# Designing a nanobody against a Bacillus iron-sulfur cluster repair protein

The target is the iron-sulfur cluster repair di-iron protein from Bacillus, possibly just one domain of it: MKEMFTEQSIIGEIVTVFPKASDLLKTYKIDFCCGGNRPLGEALKERNLAAEEILEQLNYCISNLLIKQ

The starting binder is a nanobody, numbered sequentially along its chain: EVQLVESGGGLVRAGGSLRLSCAASLRTRNFLLYVLGWFRQDPGKEREFVAAISAFFGVTSYPDSVKGRFTISKDNARNAVYLQMNNLKPEDTAVYYCAVLRRLSGSGVKGDYWGQGTQVTVSS

Predicted structure:
């Protein structure tokens, strides 16, 4: 099973595919509208956030939401 | 840097209920960033996935063997997850472990950071 999101994933595209991800991004003050045209990993490093845990949550949730349908 | 402590196990008759608790102790990590879950194990067998929940989103998953009988829940303020087990059967007898889940590329769900386990025994 291939991961849907990585550190190279563009923030705006993540929100397009998984709109509820915006709630997580807002909580950690990651701009997904005007500043969303860049890799997620860049924004996470600027905030000193662990990319691995955030990606695990995003990928777990999208996989389980898609599978349940 | 994550410690997990399970509690709530015990002996119950078939058809009964138990509620397991898992308290997370975090030094430098945010509980909201984790997917947490429950696994169970009989002696000499591999651990079996039982339930998972995304701490941030509350998205749950269960295998068919427990779906409809077990409910995982969370209390983010207390850094805790719970497993409500209803309509228990003798085959649910096992040691139940709380874990932080790590998604595996090309594999199934794998636990990271484990508790010491709590015994659940269901008698007929």
């Amino acid at each position: 099973m291939k991961e849907m999101f990585t550190e190279q994933s563009i923030i705006g595209e993540i929100v397009t595919v998984f709109p509820k991800a915006s709630d997580l991004l807002k909580t950690y003050k990651i701009d997904f509208c005007c500043g969303g045209n860049r890799p997620l990993g860049e924004a996470l490093k600027e905030r000193n956030l662990a990319a691995e845990e955030i990606l695990e949550q995003l990928n777990y949730c999208i996989s389980n939401l898609l599978i349940k349908q | 840097e994550v410690q997990l402590v399970e509690s709530g196990g015990g002996l119950v008759r078939a058809g009964g209920s138990l509620r397991l608790s898992c308290a997370a102790s975090l030094r430098t990590r945010n509980f909201l960033l984790y997917v947490l879950g429950w696994f169970r194990q009989d002696p000499g067998k591999e651990r079996e996935f039982v339930a998972a929940i995304s701490a941030f989103f509350g998205v749950t998953s269960y295998p068919d063997s427990v779906k409809g009988r077990f409910t995982i829940s969370k209390d983010n303020a207390r850094n805790a997850v719970y497993l409500q087990m209803n309509n228990l059967k003798p085959e649910d007898t096992a040691v139940y472990y709380c874990a932080v889940l790590r998604r595996l590329s090309g594999s199934g769900v794998k636990g990271d950071y484990w508790g010491q386990g709590t015994q659940v025994t269901v008698s007929s």

All structures and binding outcomes here are computed predictions, and none has been measured.

## The binder's CDR1 and CDR2 loops

Is Tyr34Gln, in the binder's CDR1, likely to harm binding? No, it is predicted to be beneficial, and it becomes the baseline. The tyrosine rests against the target's Glu53, whereas glutamine hydrogen-bonds to that residue and makes a backbone hydrogen bond with the target's Gln57. The binder's Leu32 loses its own bond to Gln57, but an amide seems to suit this polar stretch of helix better than a ring.

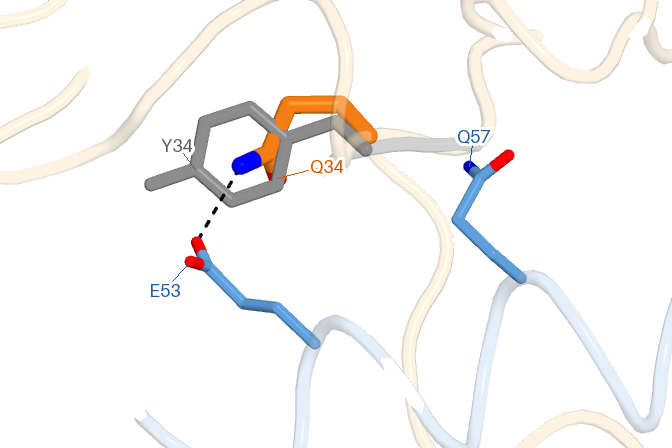
Tyr34Gln beside the target's Glu53 and Gln57, with the old side chain in gray, the new one in orange and target residues in blue. In every panel, a dashed line is a polar contact in that particular model; the text goes by what most predictions agree on, which may be fewer bonds.

How does Phe57Ile, in CDR2, affect the bound state? The modelled complex is severely destabilised. Phenylalanine nestles among the target's Phe18, Lys20, Ala21, Leu24 and Cys61, while the variant cannot be placed with confidence. Isoleucine is also hydrophobic, so this patch probably needs the size and flat shape of the ring.

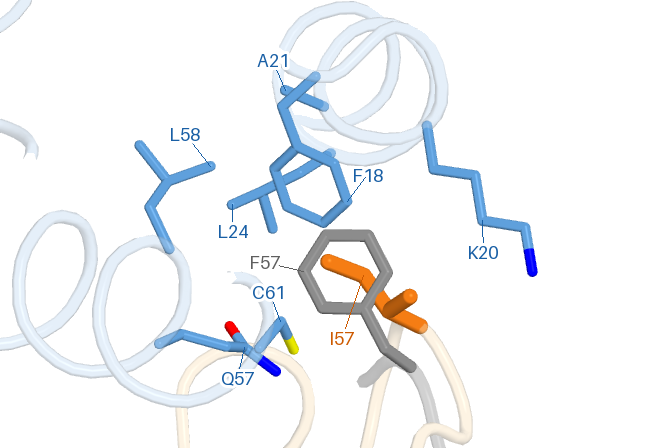
Phe57Ile with the target's Phe18, Lys20, Ala21, Leu24 and Cys61.

Would a variant with Leu33Met and Val35Ala bind better or worse than the baseline? Far worse, the prediction says. In the baseline, these CDR1 residues cover the target's Tyr28, Glu53 and Ile54 (from Leu33) and Tyr60 (from Val35). No reliable pose emerges for the variant. A more flexible chain at 33 or a shorter one at 35 could loosen the fit, but their effects cannot be separated.

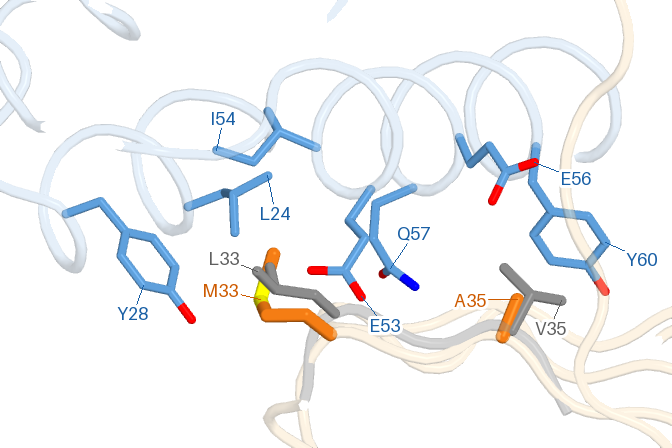
Leu33Met and Val35Ala laid onto the baseline's pose, near the target's Tyr28, Glu53, Ile54 and Tyr60.

Does Ser54Gly, in CDR2, help or harm? It harms predicted binding greatly. The serine lies against the target's Tyr60, and without it the binder's position becomes uncertain. Glycine removes the side chain and frees the backbone, either of which might unsettle the loop.

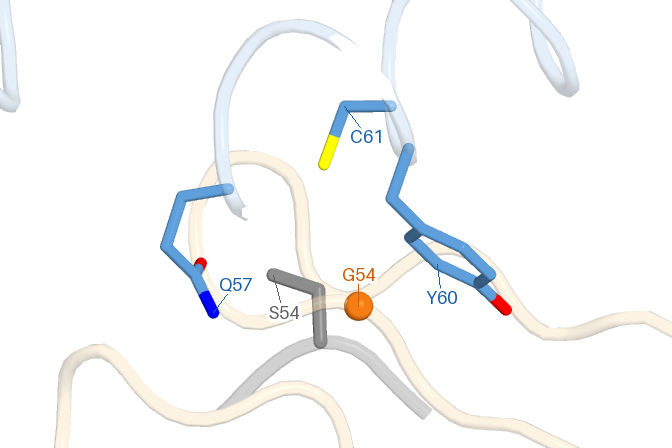
Ser54Gly laid onto the baseline's pose, near the target's Gln57, Tyr60 and Cys61.

How does a variant with Gln34Asn and Ala55Gly compare with the baseline in affinity? It is expected to fall far short, and it finds no dependable pose. The binder's Gln34 bonds to the target's Glu53 and Gln57, while Ala55 only grazes the latter. Asparagine may be too short to reach Glu53, or glycine may slacken CDR2.

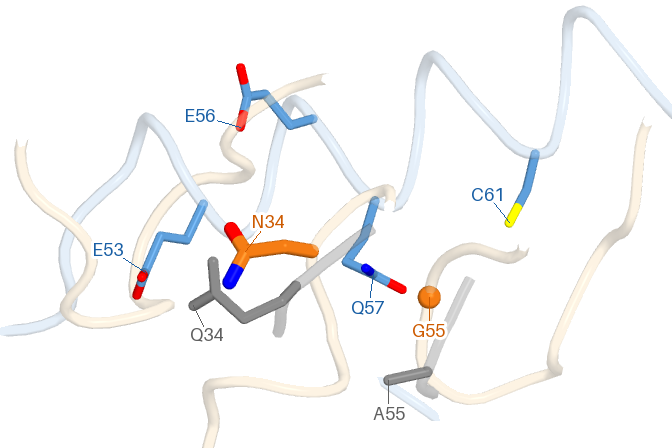
Gln34Asn and Ala55Gly laid onto the baseline's pose, near the target's Glu53 and Gln57.

Is Ser54Trp, together with Gly106Gln in CDR3, bad news for binding? Yes, the prediction is much worse. The binder's Ser54 sits on the target's Tyr60, and Gly106 hardly meets the target's Met1. The variant has no trustworthy placement. Tryptophan may crowd a spot suited to serine, though CDR3 could also depend on its glycine.

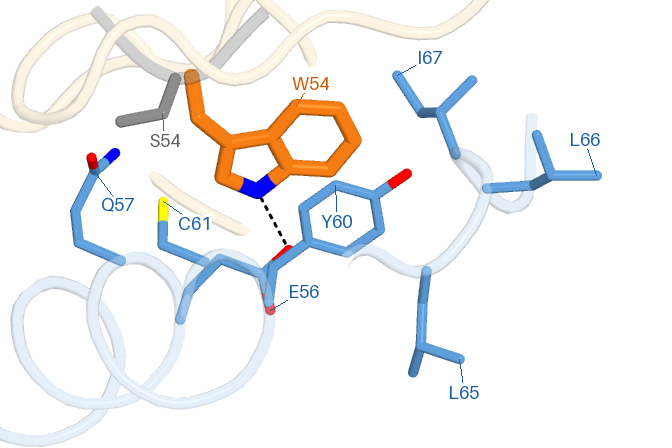
Ser54Trp among the target's Glu56, Gln57, Tyr60 and Cys61.

Are Leu32Asn and Ser54Thr likely to be harmful together? Yes, predicted binding is weaker and the pose is uncertain. The binder's Leu32 only brushes the target's Tyr28 and Gln57, so it has little contact to lose. That casts suspicion on threonine's extra methyl group near the target's Tyr60, without isolating it as the cause.

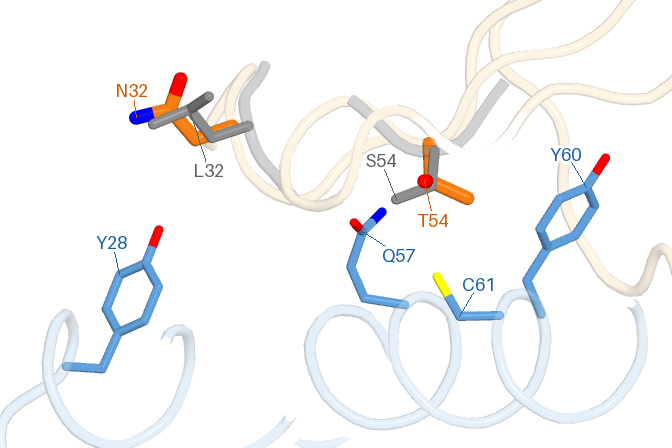
Ser54Thr and Leu32Asn with the target's Tyr28, Gln57 and Tyr60.

## Around the target's helix from Glu53 to Tyr60

What do Arg29Thr in CDR1 and Leu104Ile in CDR3 do to the bound state? Its predicted stability is about the same, and the baseline stays. Threonine gives up the salt bridge to the target's Glu53, and isoleucine loses leucine's contact with the target's Tyr60. A backbone hydrogen bond to the target's Gln57 also shifts from the binder's Gln34 to Leu32. Neither the salt bridge nor that packing appears essential.

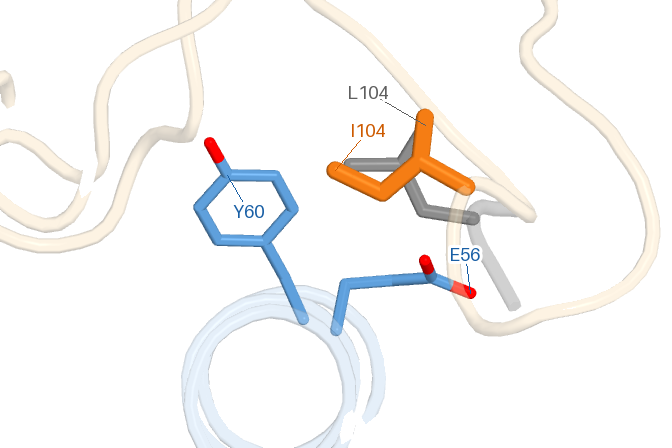
Leu104Ile near the target's Glu56 and Tyr60.

Would Phe56Val in CDR2 with Arg103Gly in CDR3 bind better or worse? The pair is predicted to bind far worse, with no settled pose. The binder's Phe56 spreads over the target's Asp23, Leu24 and Thr27, and Arg103 makes a backbone hydrogen bond with the target's Glu56. Valine offers less surface and glycine makes a loop floppier, so either could be responsible.

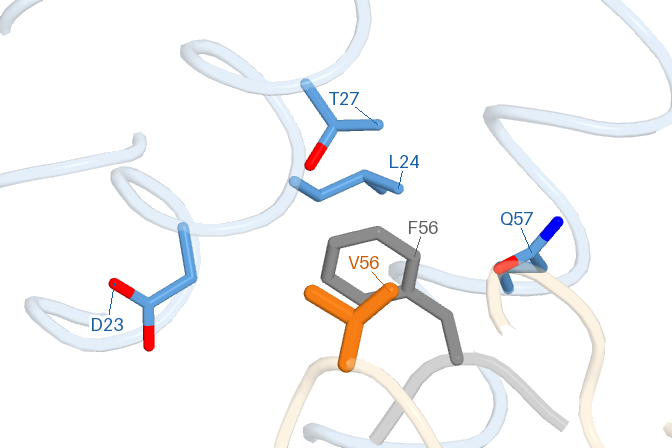
Phe56Val with the target's Asp23, Leu24, Thr27 and Gln57.

Does Val35Leu help or harm? It helps in the model, and it joins the baseline. Valine contacts the target's Tyr60, while the longer leucine also reaches the target's Glu56. The binder's Arg103 now packs against the target's Asn59 and Tyr60, although the binder's Val59 loses a backbone hydrogen bond to that tyrosine. Fuller packing along the helix seems to outweigh the loss.

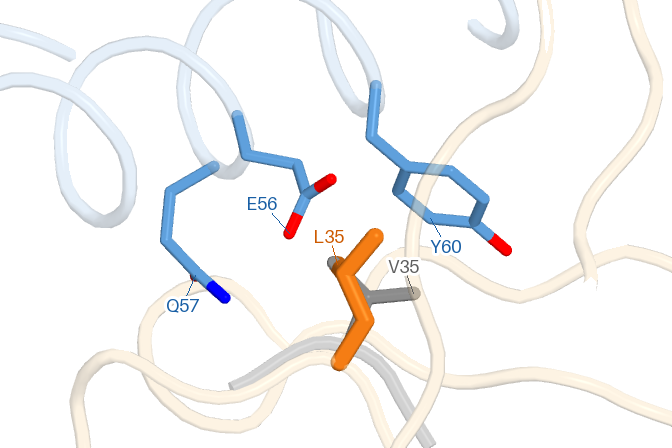
Val35Leu against the target's Glu56, Gln57 and Tyr60.

How does the affinity of a variant with Ala55Thr and Val109Leu compare? It is predicted to outperform the baseline, and both replacements are kept. Threonine, like alanine, only skims the target's Gln57, but leucine in CDR3 settles onto the target's Tyr60, which valine scarcely reached. The binder's Phe56 and Phe57 gain packing against the target's Gln57, while Leu33 loses a backbone hydrogen bond to it. Better coverage of Tyr60 is a plausible explanation, though neither replacement is tested alone.

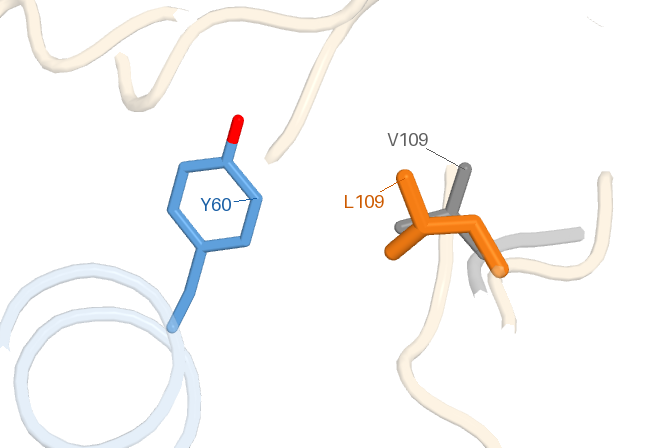
Val109Leu beside the target's Tyr60.

## The CDR2 tip and the flanking loops

Is Phe56Glu bad news for the binder? Yes, predicted binding drops sharply and no convincing pose remains. The ring covers the target's Asp23, Leu24, Thr27 and Gln57. Glutamate would probably supply less nonpolar surface while bringing a negative charge close to that of Asp23.

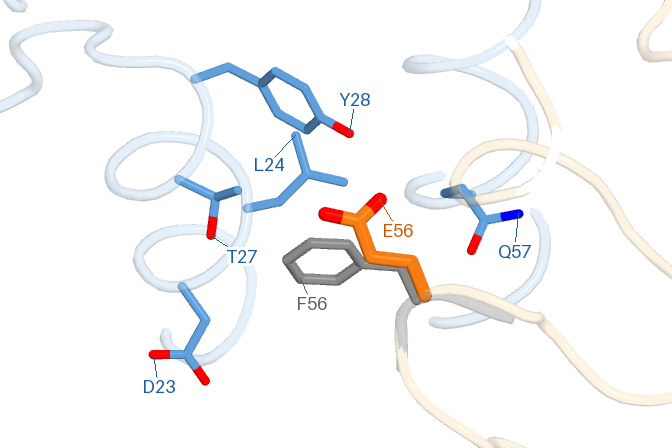
Phe56Glu laid onto the baseline's pose, near the target's Asp23, Leu24, Thr27 and Gln57.

Is Phe56Met likely to be harmful? Yes, it is expected to weaken binding, though less than glutamate does. Of the ring's contacts, methionine keeps only the target's Leu24, and the binder's Phe57 also slips off the target's Gln57. New bonds from the binder's Ser54 to the target's Gln57, and from Arg102 to the target's Glu56, do not compensate. A slim hydrophobic chain seems to be only a partial substitute for the ring.

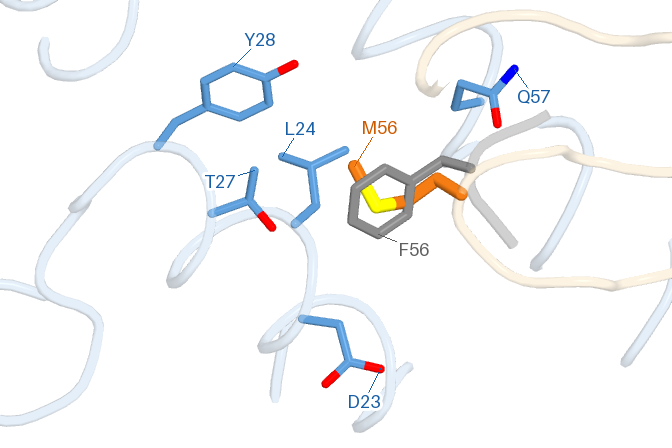
Phe56Met with the target's Asp23, Leu24, Thr27 and Gln57.

How do Arg29Ile and Leu32Gly affect the bound state? It is essentially unaltered in the prediction, so the baseline stands. Here the binder's Arg29 only grazes the target's Glu53, as does isoleucine. Glycine drops leucine's faint contacts with the target's Tyr28 and Gln57. These peripheral side chains apparently contribute little.

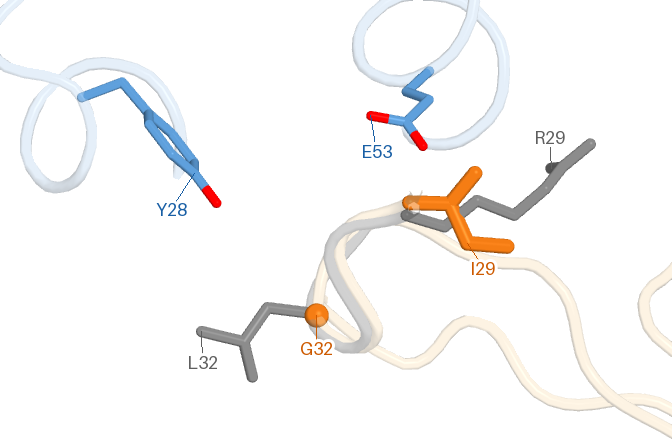
Arg29Ile and Leu32Gly near the target's Tyr28 and Glu53.

Would Phe56Ile with Leu109Gly bind better or worse than the baseline? Much worse, by prediction, and the pose is unreliable. The pair removes both the ring over the target's Asp23, Leu24, Thr27 and Gln57 and the leucine on the target's Tyr60. The result fits a need for a broad side chain at 56, but the glycine may share the blame.

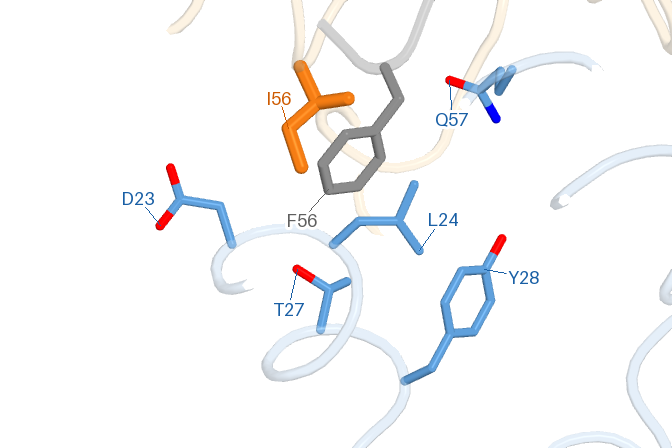
Phe56Ile with the target's Asp23, Leu24, Thr27 and Gln57.

Does Ser54Tyr help or harm? It harms modelled binding. Serine touches the target's Tyr60, while tyrosine extends to the target's Glu56, Gln57 and Cys61 too, hydrogen-bonding to Glu56. The binder's Val59 also gains the target's Leu65. However, the binder's Leu35, Phe57 and Thr60 lose contacts with the target's Tyr60, Ala21 and Lys68, respectively. A large side chain can apparently gain contacts for itself while displacing its neighbours.

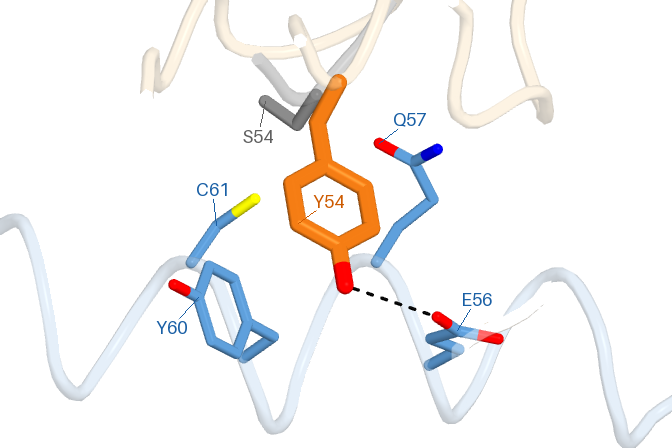
Ser54Tyr among the target's Glu56, Gln57, Tyr60 and Cys61.

How does a variant with Leu32Asp and Ser105Arg compare in affinity? It is expected to surpass the baseline, and both replacements are carried forward. Aspartate keeps only a light touch on the target's Tyr28, and arginine in CDR3 makes no lasting contact where serine brushed the target's Met1. The binder's Asn30 gains a backbone hydrogen bond to the target's Glu53, but the new side chains' own contacts do not explain the improvement.

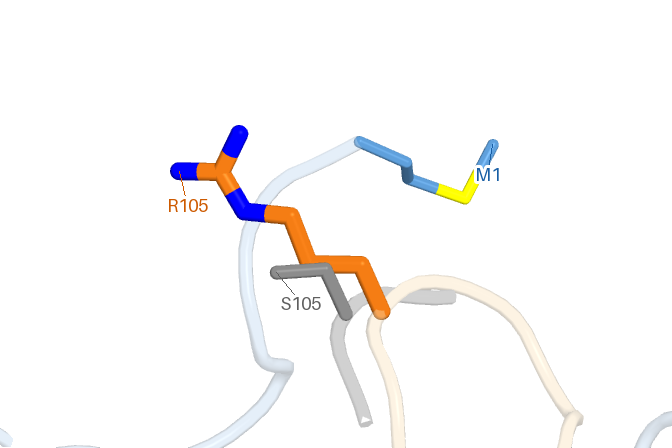
Ser105Arg near the target's Met1.

Is the binder's Phe57Gln bad news for binding? Yes, the predicted loss is large, and the variant cannot be positioned reliably. The ring lies among the target's Phe18, Lys20, Ala21, Leu24, Gln57, Leu58 and Cys61. Glutamine is polar and, like isoleucine, probably cannot fill this largely hydrophobic patch.

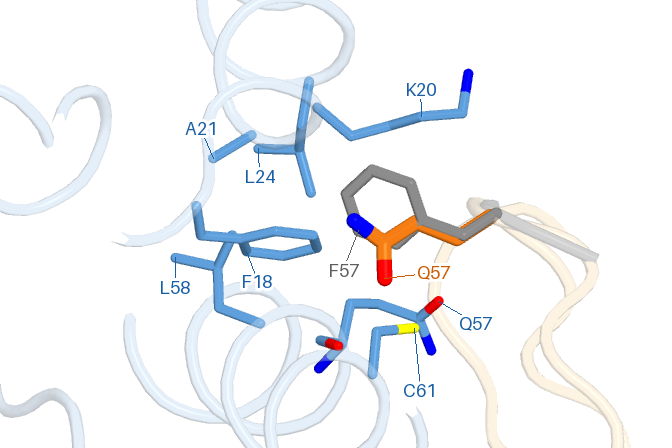
Phe57Gln laid onto the baseline's pose, near the target's Phe18, Ala21, Leu24, Leu58 and Cys61.

## The whole interface

The best design combines Leu32Asp, Tyr34Gln, Val35Leu, Ala55Thr, Ser105Arg and Val109Leu. It is predicted to bind far better than the starting nanobody, with a confidently modelled interface.

Its sequence is: EVQLVESGGGLVRAGGSLRLSCAASLRTRNFDLQLLGWFRQDPGKEREFVAAISTFFGVTSYPDSVKGRFTISKDNARNAVYLQMNNLKPEDTAVYYCAVLRRLRGSGLKGDYWGQGTQVTVSS

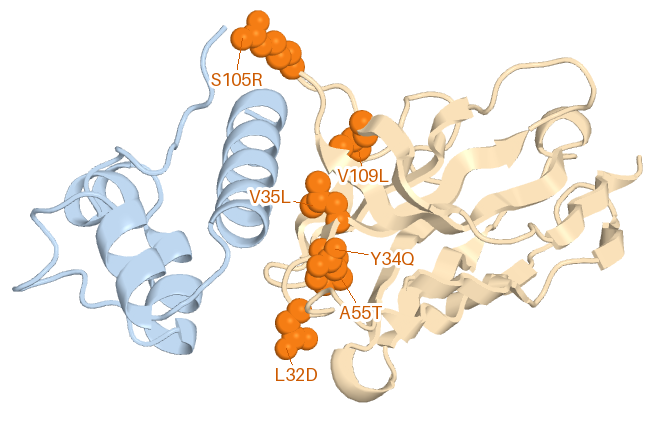
The whole final complex, with the target in pale blue, the binder in pale orange and side chains that differ from the start as orange spheres.

The predictions favor phenylalanine at both binder positions 56 and 57, the first covering the target's Asp23, Leu24 and Thr27 and the second filling the patch around its Phe18, Ala21 and Leu58. Around the target's Tyr60, they favor a small serine at binder position 54 and leucine at 35 and, less certainly, at 109. The target's Glu53 suits a hydrogen-bonding glutamine at binder position 34, with the binder's Leu33 packed alongside. The binder's Arg102 and Arg103 form salt bridges with the target's Glu52 and Glu3, though their worth is not tested separately.

Binder positions 29 and 32 appear tolerant of change. The predictions argue against trading either phenylalanine for an aliphatic or polar residue, and against shrinking or enlarging Ser54, even when the larger side chain makes new contacts.